Q: What surface does this nanobody cover on its target, an SRPBCC domain-containing protein from Peribacillus?

The target sequence is: MMINMPHQIIINASPEKVYEAITTTEGFKGWWTTDAKADPQVGSIAEFGFYNRQAVFQMHIDQLVPGRLVEWTAQHNMPGWKGTKIRFELNSNENGATIVNFNHSGLSLWRVHMR

The starting nanobody is: QVQLQESGGGLVQAGGSLRLSCAASGGTSGINAMAWFRQAPGKAREFAAGIDWMLEVIDYEDSVKGRFTISRDNAKNTMYLQMNSLKPEDTAVYYCAATVSIFPHDVRDSSNANYWGKGTQVTVSS

Predicted structure:
Amino acid sequence: MMINMPHQIIINASPEKVYEAITTTEGFKGWWTTDAKADPQVGSIAEFGFYNRQAVFQMHIDQLVPGRLVEWTAQHNMPGWKGTKIRFELNSNENGATIVNFNHSGLSLWRVHMR
Amino acid sequence: QVQLQESGGGLVQAGGSLRLSCAASGGTSGINAMAWFRQAPGKAREFAAGIDWMLEVIDYEDSVKGRFTISRDNAKNTMYLQMNSLKPEDTAVYYCAATVSIFPHDVRDSSNANYWGKGTQVTVSS
């Protein structure tokens, strides 16, 4: 059985700046990890290292719509993660801030129960 | 708001042992990693040991590896540092730090810590 983990986040920055932060190497280095390698191109693999690469995330870039949509498929071998999808939908609100609708889908109930 | 409270510090002779505790209270559900940092007199605060249960990593600074053991008790929201074979150079204020995020962050980088305790003094005499 598969589940979704939706979140809504409001970020006080334009959708274009949020898009850059979640698609480019320099963007990721600013908020996530300095060991980031990303090419904002559909079909590429973004890679994120943690703890001198004791943990490594790998994300296939499935879809990119500038300022509006970023979608990944997880490729890294963390139990329950491989093949799951991560989707960021970006919209502006009336004040120019970005509403981010984040969803992590395809997670297995067995992973949730075993944790 | 998360509050972190260290305990277990004190004075001990070289070769001795201490067990530090860091109790987390408040809105703790988002904590995904915790660490101990230490600051010796006149020195910068440095990472000593960390535990990340989102990424399932435990890591230690080289000078404490094999002597210190980090662990946690989820039911009590408490992290521990068992310090064995203590040396005078382990003398420092020990700080508990915690990270809160839906994305993992390397807890060894102090700038990633969202919450800090007030510290507990450990003094190792010759």

A: It covers a largely aromatic patch, including the target's helical W31 and W32, strand residues F50, F57 and F102, and a loop bearing Y51 and N52. The binder reaches it through CDR2 and CDR3, and numbering is sequential along each chain. All structures here, and all verdicts on whether binding rises, falls or holds, are computed rather than measured.

Q: Mutations are always in the binder, and the parent sequence is the best design so far. Is D52K with D59E an upgrade over the starting parent?

A: No, it is a large predicted downgrade. In CDR2, the binder's D52 hydrogen-bonds to and rests against target Y51, while its D59 only grazes target Q54. The variant cannot be placed reliably. Reversing the charge beside Y51 is the likelier cause, but the mutations are not separated.

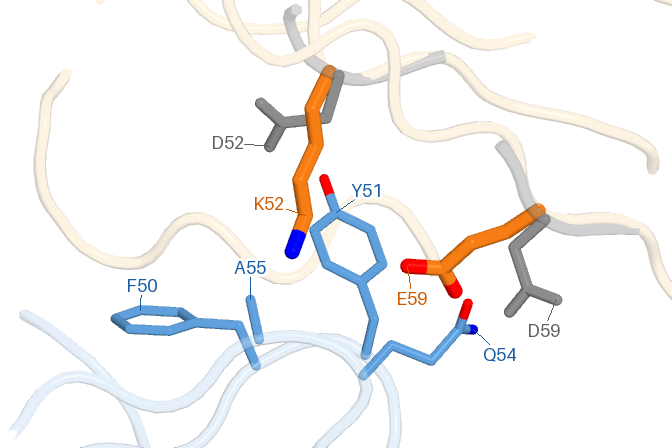
D52K and D59E laid onto the parent's pose near target Y51 and Q54, with old side chains gray, new ones orange and target residues blue. The close-ups each come from a single predicted structure, whose polar contacts are dashed; the discussion ignores those that don't recur across predictions.

Q: Does R108L weaken or strengthen the binder's grip?

A: It is predicted to weaken it greatly. The binder's R108, in CDR3, lies against target Y51 and hydrogen-bonds to target N52. Leucine keeps the Y51 contact but has no polar tip, so the lost bond probably matters.

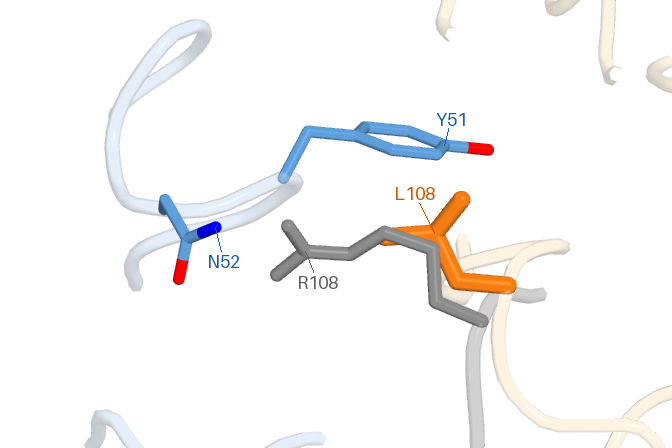
R108L beside target Y51 and N52.

Q: Does A33V with D106G make the binder stickier?

A: No, it is expected to be far less sticky. The binder's A33, in CDR1, has no lasting target contact, but its D106, in CDR3, touches target Y51 and hydrogen-bonds to that residue's backbone. No dependable pose emerges. Glycine cannot supply that side-chain bond, though valine could also be disturbing the binder.

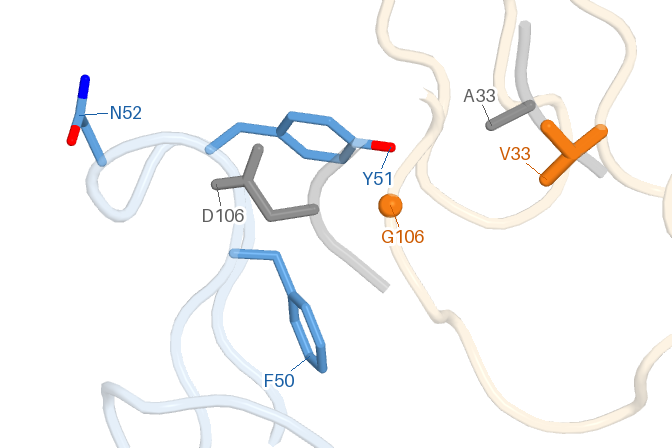
D106G and A33V, shown with target F50, Y51 and N52.

Q: Is the variant with L55M and F103M an improvement over the parent sequence?

A: No, it is a predicted step backward. In CDR2, M55 keeps leucine's contacts with target F50, Y51, A55 and F57 and adds target M78. In CDR3, F103 sits against target W31, W32, F88 and F102, whereas methionine retains only W32 and F102.

Nearby, binder P104 stops nestling against target W32 and F50, and binder H105 trades its backbone bond to target Y51 for a bond to target W31's backbone. CDR3 seems less well seated, though neither mutation can be singled out.

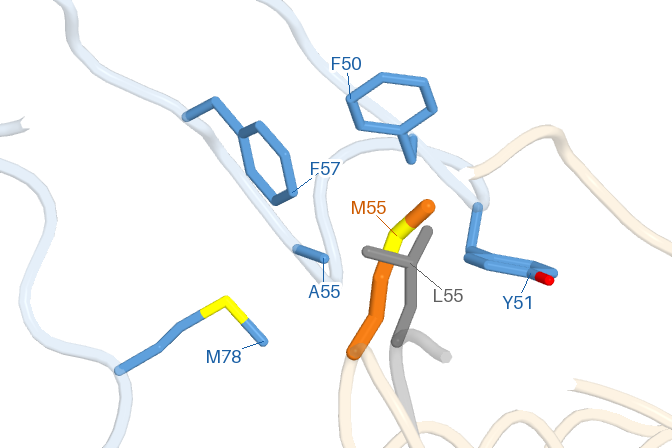
L55M among target F50, Y51, A55, F57 and M78.

Q: Which binds more strongly, E56R or the parent sequence?

A: Neither; they look equivalent in the predictions. The binder's E56, in CDR2, forms a salt bridge with target R115, and arginine leans on target P79 instead. Either the bridge is worth little or the new contact offsets it. The parent sequence stays.

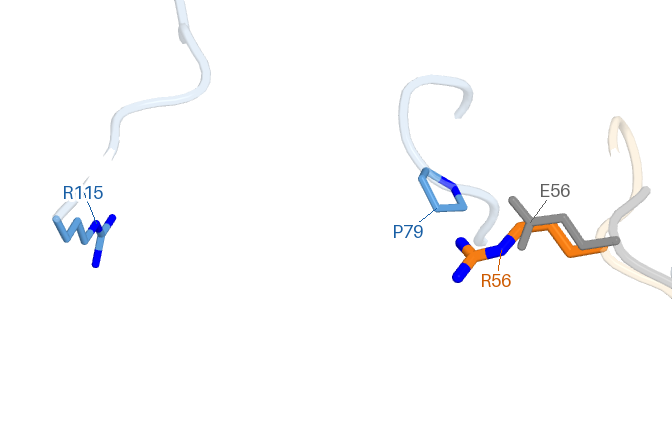
E56R with target P79 and R115.

Q: Is L55F with F103R an upgrade?

A: No, it is a large predicted downgrade. The parent's L55 and F103 both lie among the target's aromatic rings, and the variant has no trustworthy placement. Phenylalanine may crowd the site around target F50 and F57, while arginine brings a charge to the greasy surface by target W31 and W32. Either could be responsible.

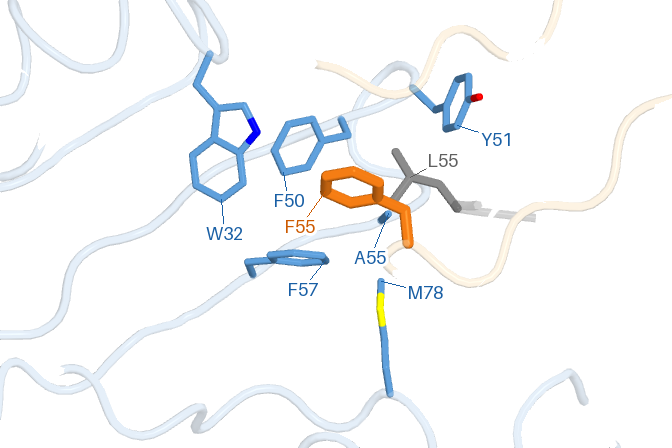
L55F near target W32, F50, Y51 and F57.

Q: What does P104A do to the grip?

A: It weakens it in the model. The binder's P104 fits against target W32, F50 and F57 and makes a backbone hydrogen bond to W32. Alanine holds no consistent contact, and the pose shifts. Binder F103 takes over the bond to W32, binder M54 meets target W81 and binder H105 meets target F50, but H105 and D106 lose their bonds to target Y51. Proline probably both fills this spot and shapes the loop.

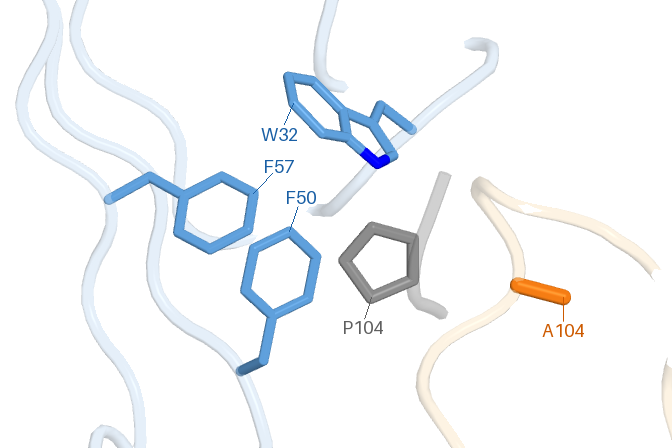
P104A beside target W32, F50 and F57.

Q: Does P104I make the binder stickier?

A: No, it is predicted to be less sticky. Isoleucine preserves the backbone bond to target W32 and the contacts with target F50 and F57, but no longer rests snugly on W32. With alanine also falling short, proline's compact, rigid ring seems to offer more than simple hydrophobicity.

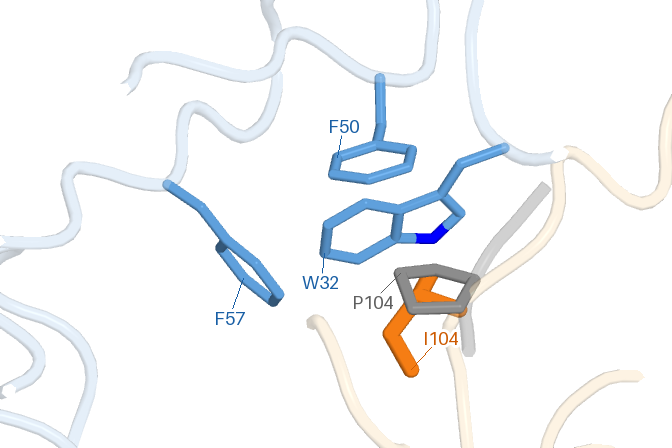
P104I beside target W32, F50 and F57.

Q: Is D52N an improvement?

A: No, it is a long step backward in predicted binding. The parent's D52 hydrogen-bonds to target Y51, and with asparagine the binder finds no reliable position. The side chains are nearly the same size, which suggests that the charged carboxylate, a strong hydrogen-bond acceptor, matters here.

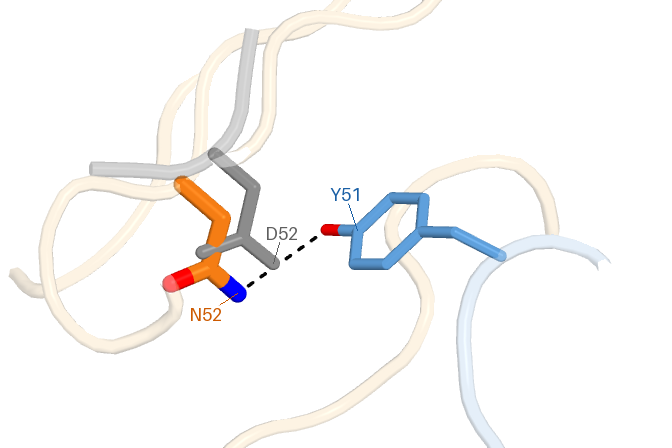
D52N next to target Y51.

Q: How does T99L with F103L rank against the parent sequence?

A: The variant is predicted to bind more strongly and becomes the parent sequence. Binder position 99, in CDR3, has no sustained target contact as either residue. L103 keeps phenylalanine's contacts with target W31, W32 and F102 but gives up F88. These contacts do not explain the gain. Leucine might fit better between the rings, or L99 might support the loop, and neither is tried alone.

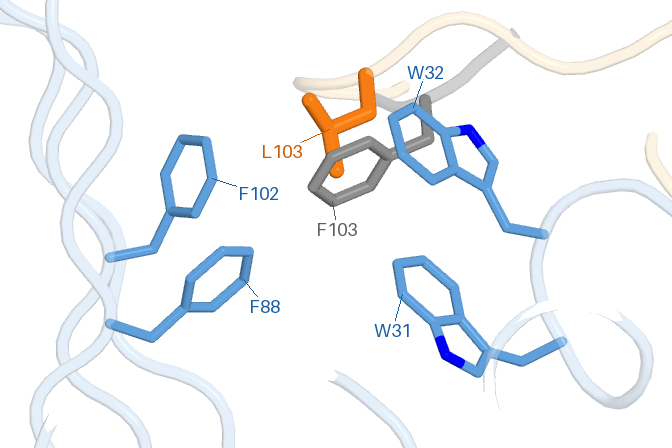
F103L with target W31, W32, F88 and F102.

Q: Is I102T with L103G an upgrade over this new parent?

A: No, it is a large predicted downgrade. The binder's I102 lies against target H7 and F102, next to L103 on the target's tryptophans. The variant yields no credible pose. Together the mutations strip much of the nonpolar surface from this part of CDR3, a plausible cause, though their shares are unknown.

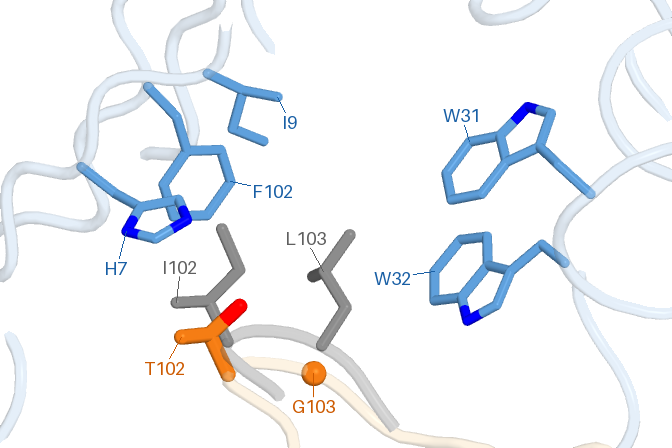
L103G and I102T near target H7, W31, W32 and F102.

Q: Does D52E loosen or tighten the grip?

A: It is predicted to loosen it greatly. Glutamate still touches target Y51 but loses aspartate's hydrogen bond. It keeps the charge with a longer reach, whereas asparagine keeps the size without the charge, so this position appears to need both aspartate's length and its charge.

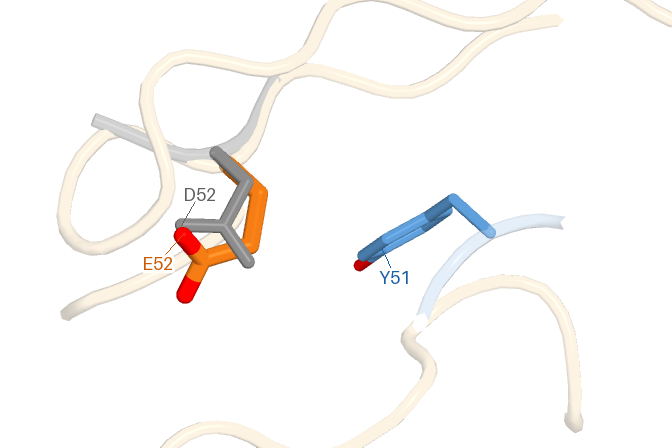
D52E next to target Y51.

Q: Does H105F make the binder stickier?

A: Yes, it is predicted to be stickier, and F105 is carried forward. The binder's H105, in CDR3, rests on target W32 and makes a backbone hydrogen bond to target Y51. Phenylalanine keeps both and also reaches target W31. A larger, less polar ring probably suits the neighboring tryptophans better.

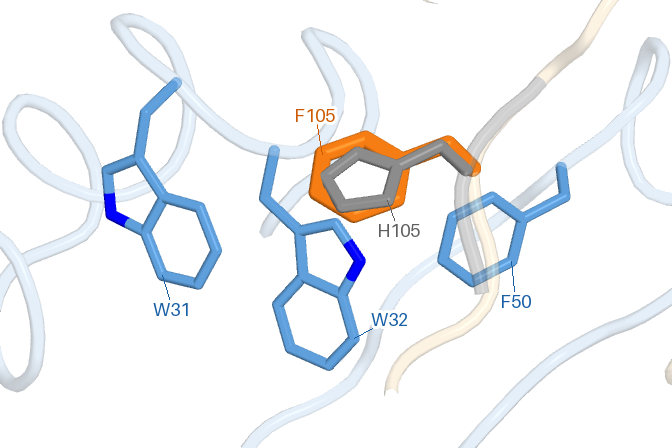
H105F with target W31, W32 and F50.

Q: Is D106G on its own an improvement over the current parent?

A: No, it is a major step backward in the predictions. Aspartate touches target Y51 and bonds to its backbone, while glycine merely brushes target F50 and Y51. Binder D59 picks up a contact with Y51, but binder F105 loses its backbone bond to that residue and binder R108 loses its bond to target N52. D106 therefore seems to keep its neighbors aligned on the target loop.

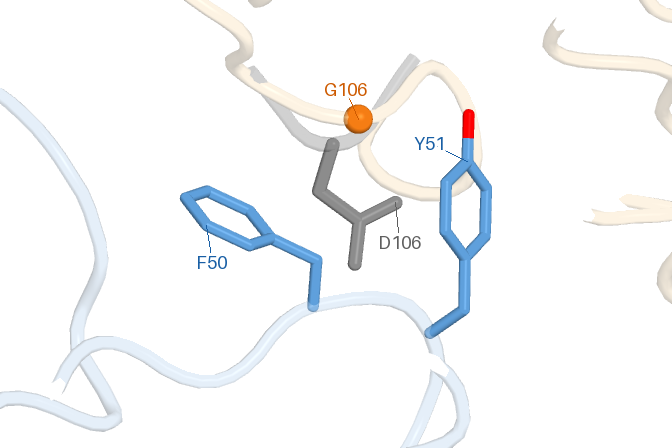
D106G beside target F50 and Y51.

Q: Which binds more strongly, L55V or the parent sequence?

A: Neither; their predicted binding is about equal. In this parent, L55 touches target F50, Y51, A55, F57 and M78. The shorter valine keeps all but F50, so that contact appears dispensable. The parent sequence retains leucine.

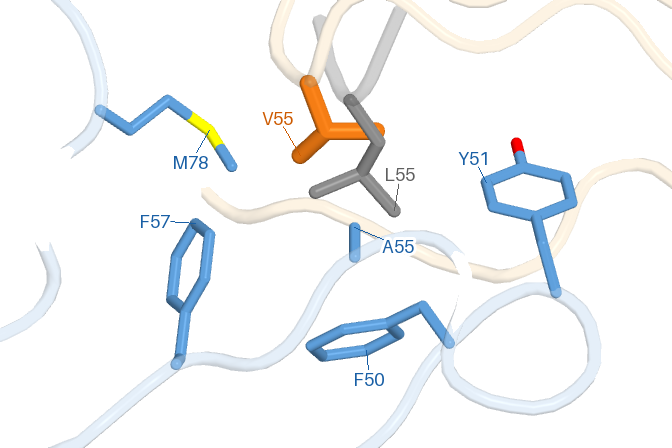
L55V among target F50, Y51, A55, F57 and M78.

Q: Is E56F with P104W an upgrade?

A: No, it is a large predicted downgrade. In this parent, E56 only skims target P79, while P104 remains seated against target W32, F50 and F57. The variant cannot be positioned with any certainty. Tryptophan may be too bulky for proline's place, consistent with the other replacements there, but E56F could contribute.

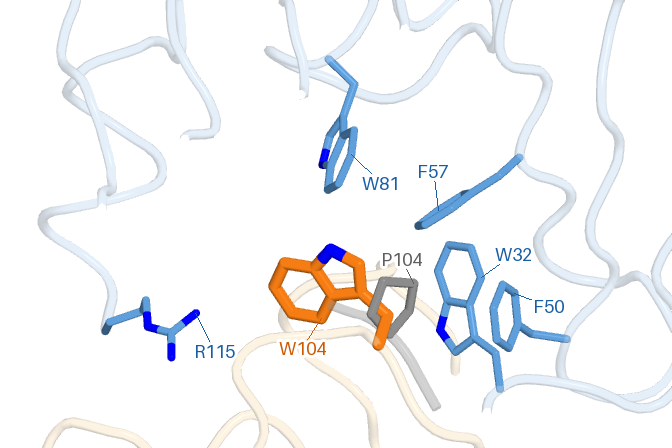
P104W near target W32, F50, F57 and W81.

Q: Does L55V with I102P weaken or strengthen the grip?

A: It is predicted to strengthen it, and both mutations are kept. V55 again gives up only target F50, and P102 touches target H7 and F102 just as isoleucine does. Since L55V alone makes little difference in the same parent, the gain probably comes from I102P or from the pairing. The contacts do not show why, though proline may stiffen CDR3 in a suitable shape.

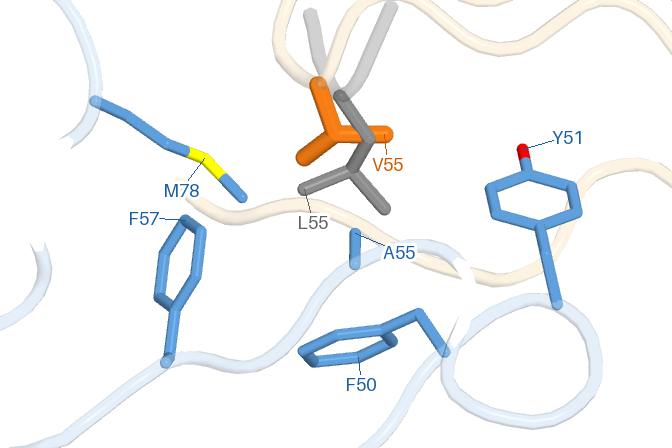
L55V with target F50, Y51, A55, F57 and M78.

Q: Which design is best overall?

A: The one carrying L55V, T99L, I102P, F103L and H105F. Its predicted binding is far better than the starting design's, and its interface is modelled with confidence.

Its sequence is: QVQLQESGGGLVQAGGSLRLSCAASGGTSGINAMAWFRQAPGKAREFAAGIDWMVEVIDYEDSVKGRFTISRDNAKNTMYLQMNSLKPEDTAVYYCAALVSPLPFDVRDSSNANYWGKGTQVTVSS

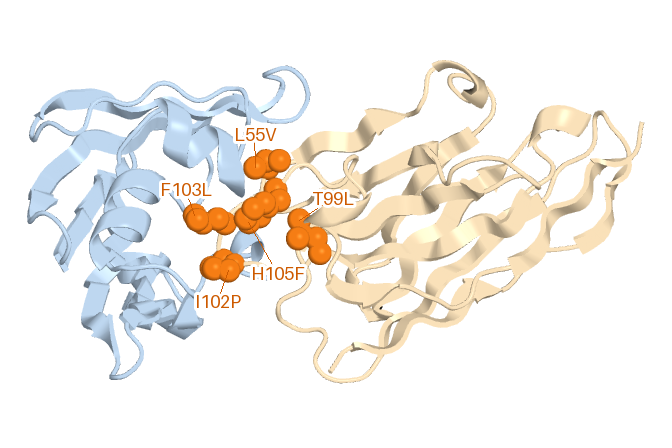
The whole final complex, with the target pale blue, the binder pale orange and side chains that differ from the start as orange spheres.

Q: What does this target want from a binder?

A: The predictions favor precise polar contacts around the target's Y51 and N52 loop. That means aspartate at binder position 52, arginine at 108, and backbone bonds to Y51 from 105 and 107. They also favor aspartate at 106, although in the final model it touches Y51 without its earlier hydrogen bond.

On the target's aromatic patch, they favor well-fitted nonpolar side chains from the binder: proline at 102 by target H7 and F102, leucine at 103 and phenylalanine at 105 against target W31 and W32, and proline at 104 against target W32, F50 and F57. Binder position 55 accepts leucine or valine, and 56 tolerates a charge reversal.

They argue against even conservative swaps at binder position 52, removing the polar side chains at 106 or 108, and replacing P104. Charge or glycine at 103 also looks unwise, though that evidence comes only from paired mutations.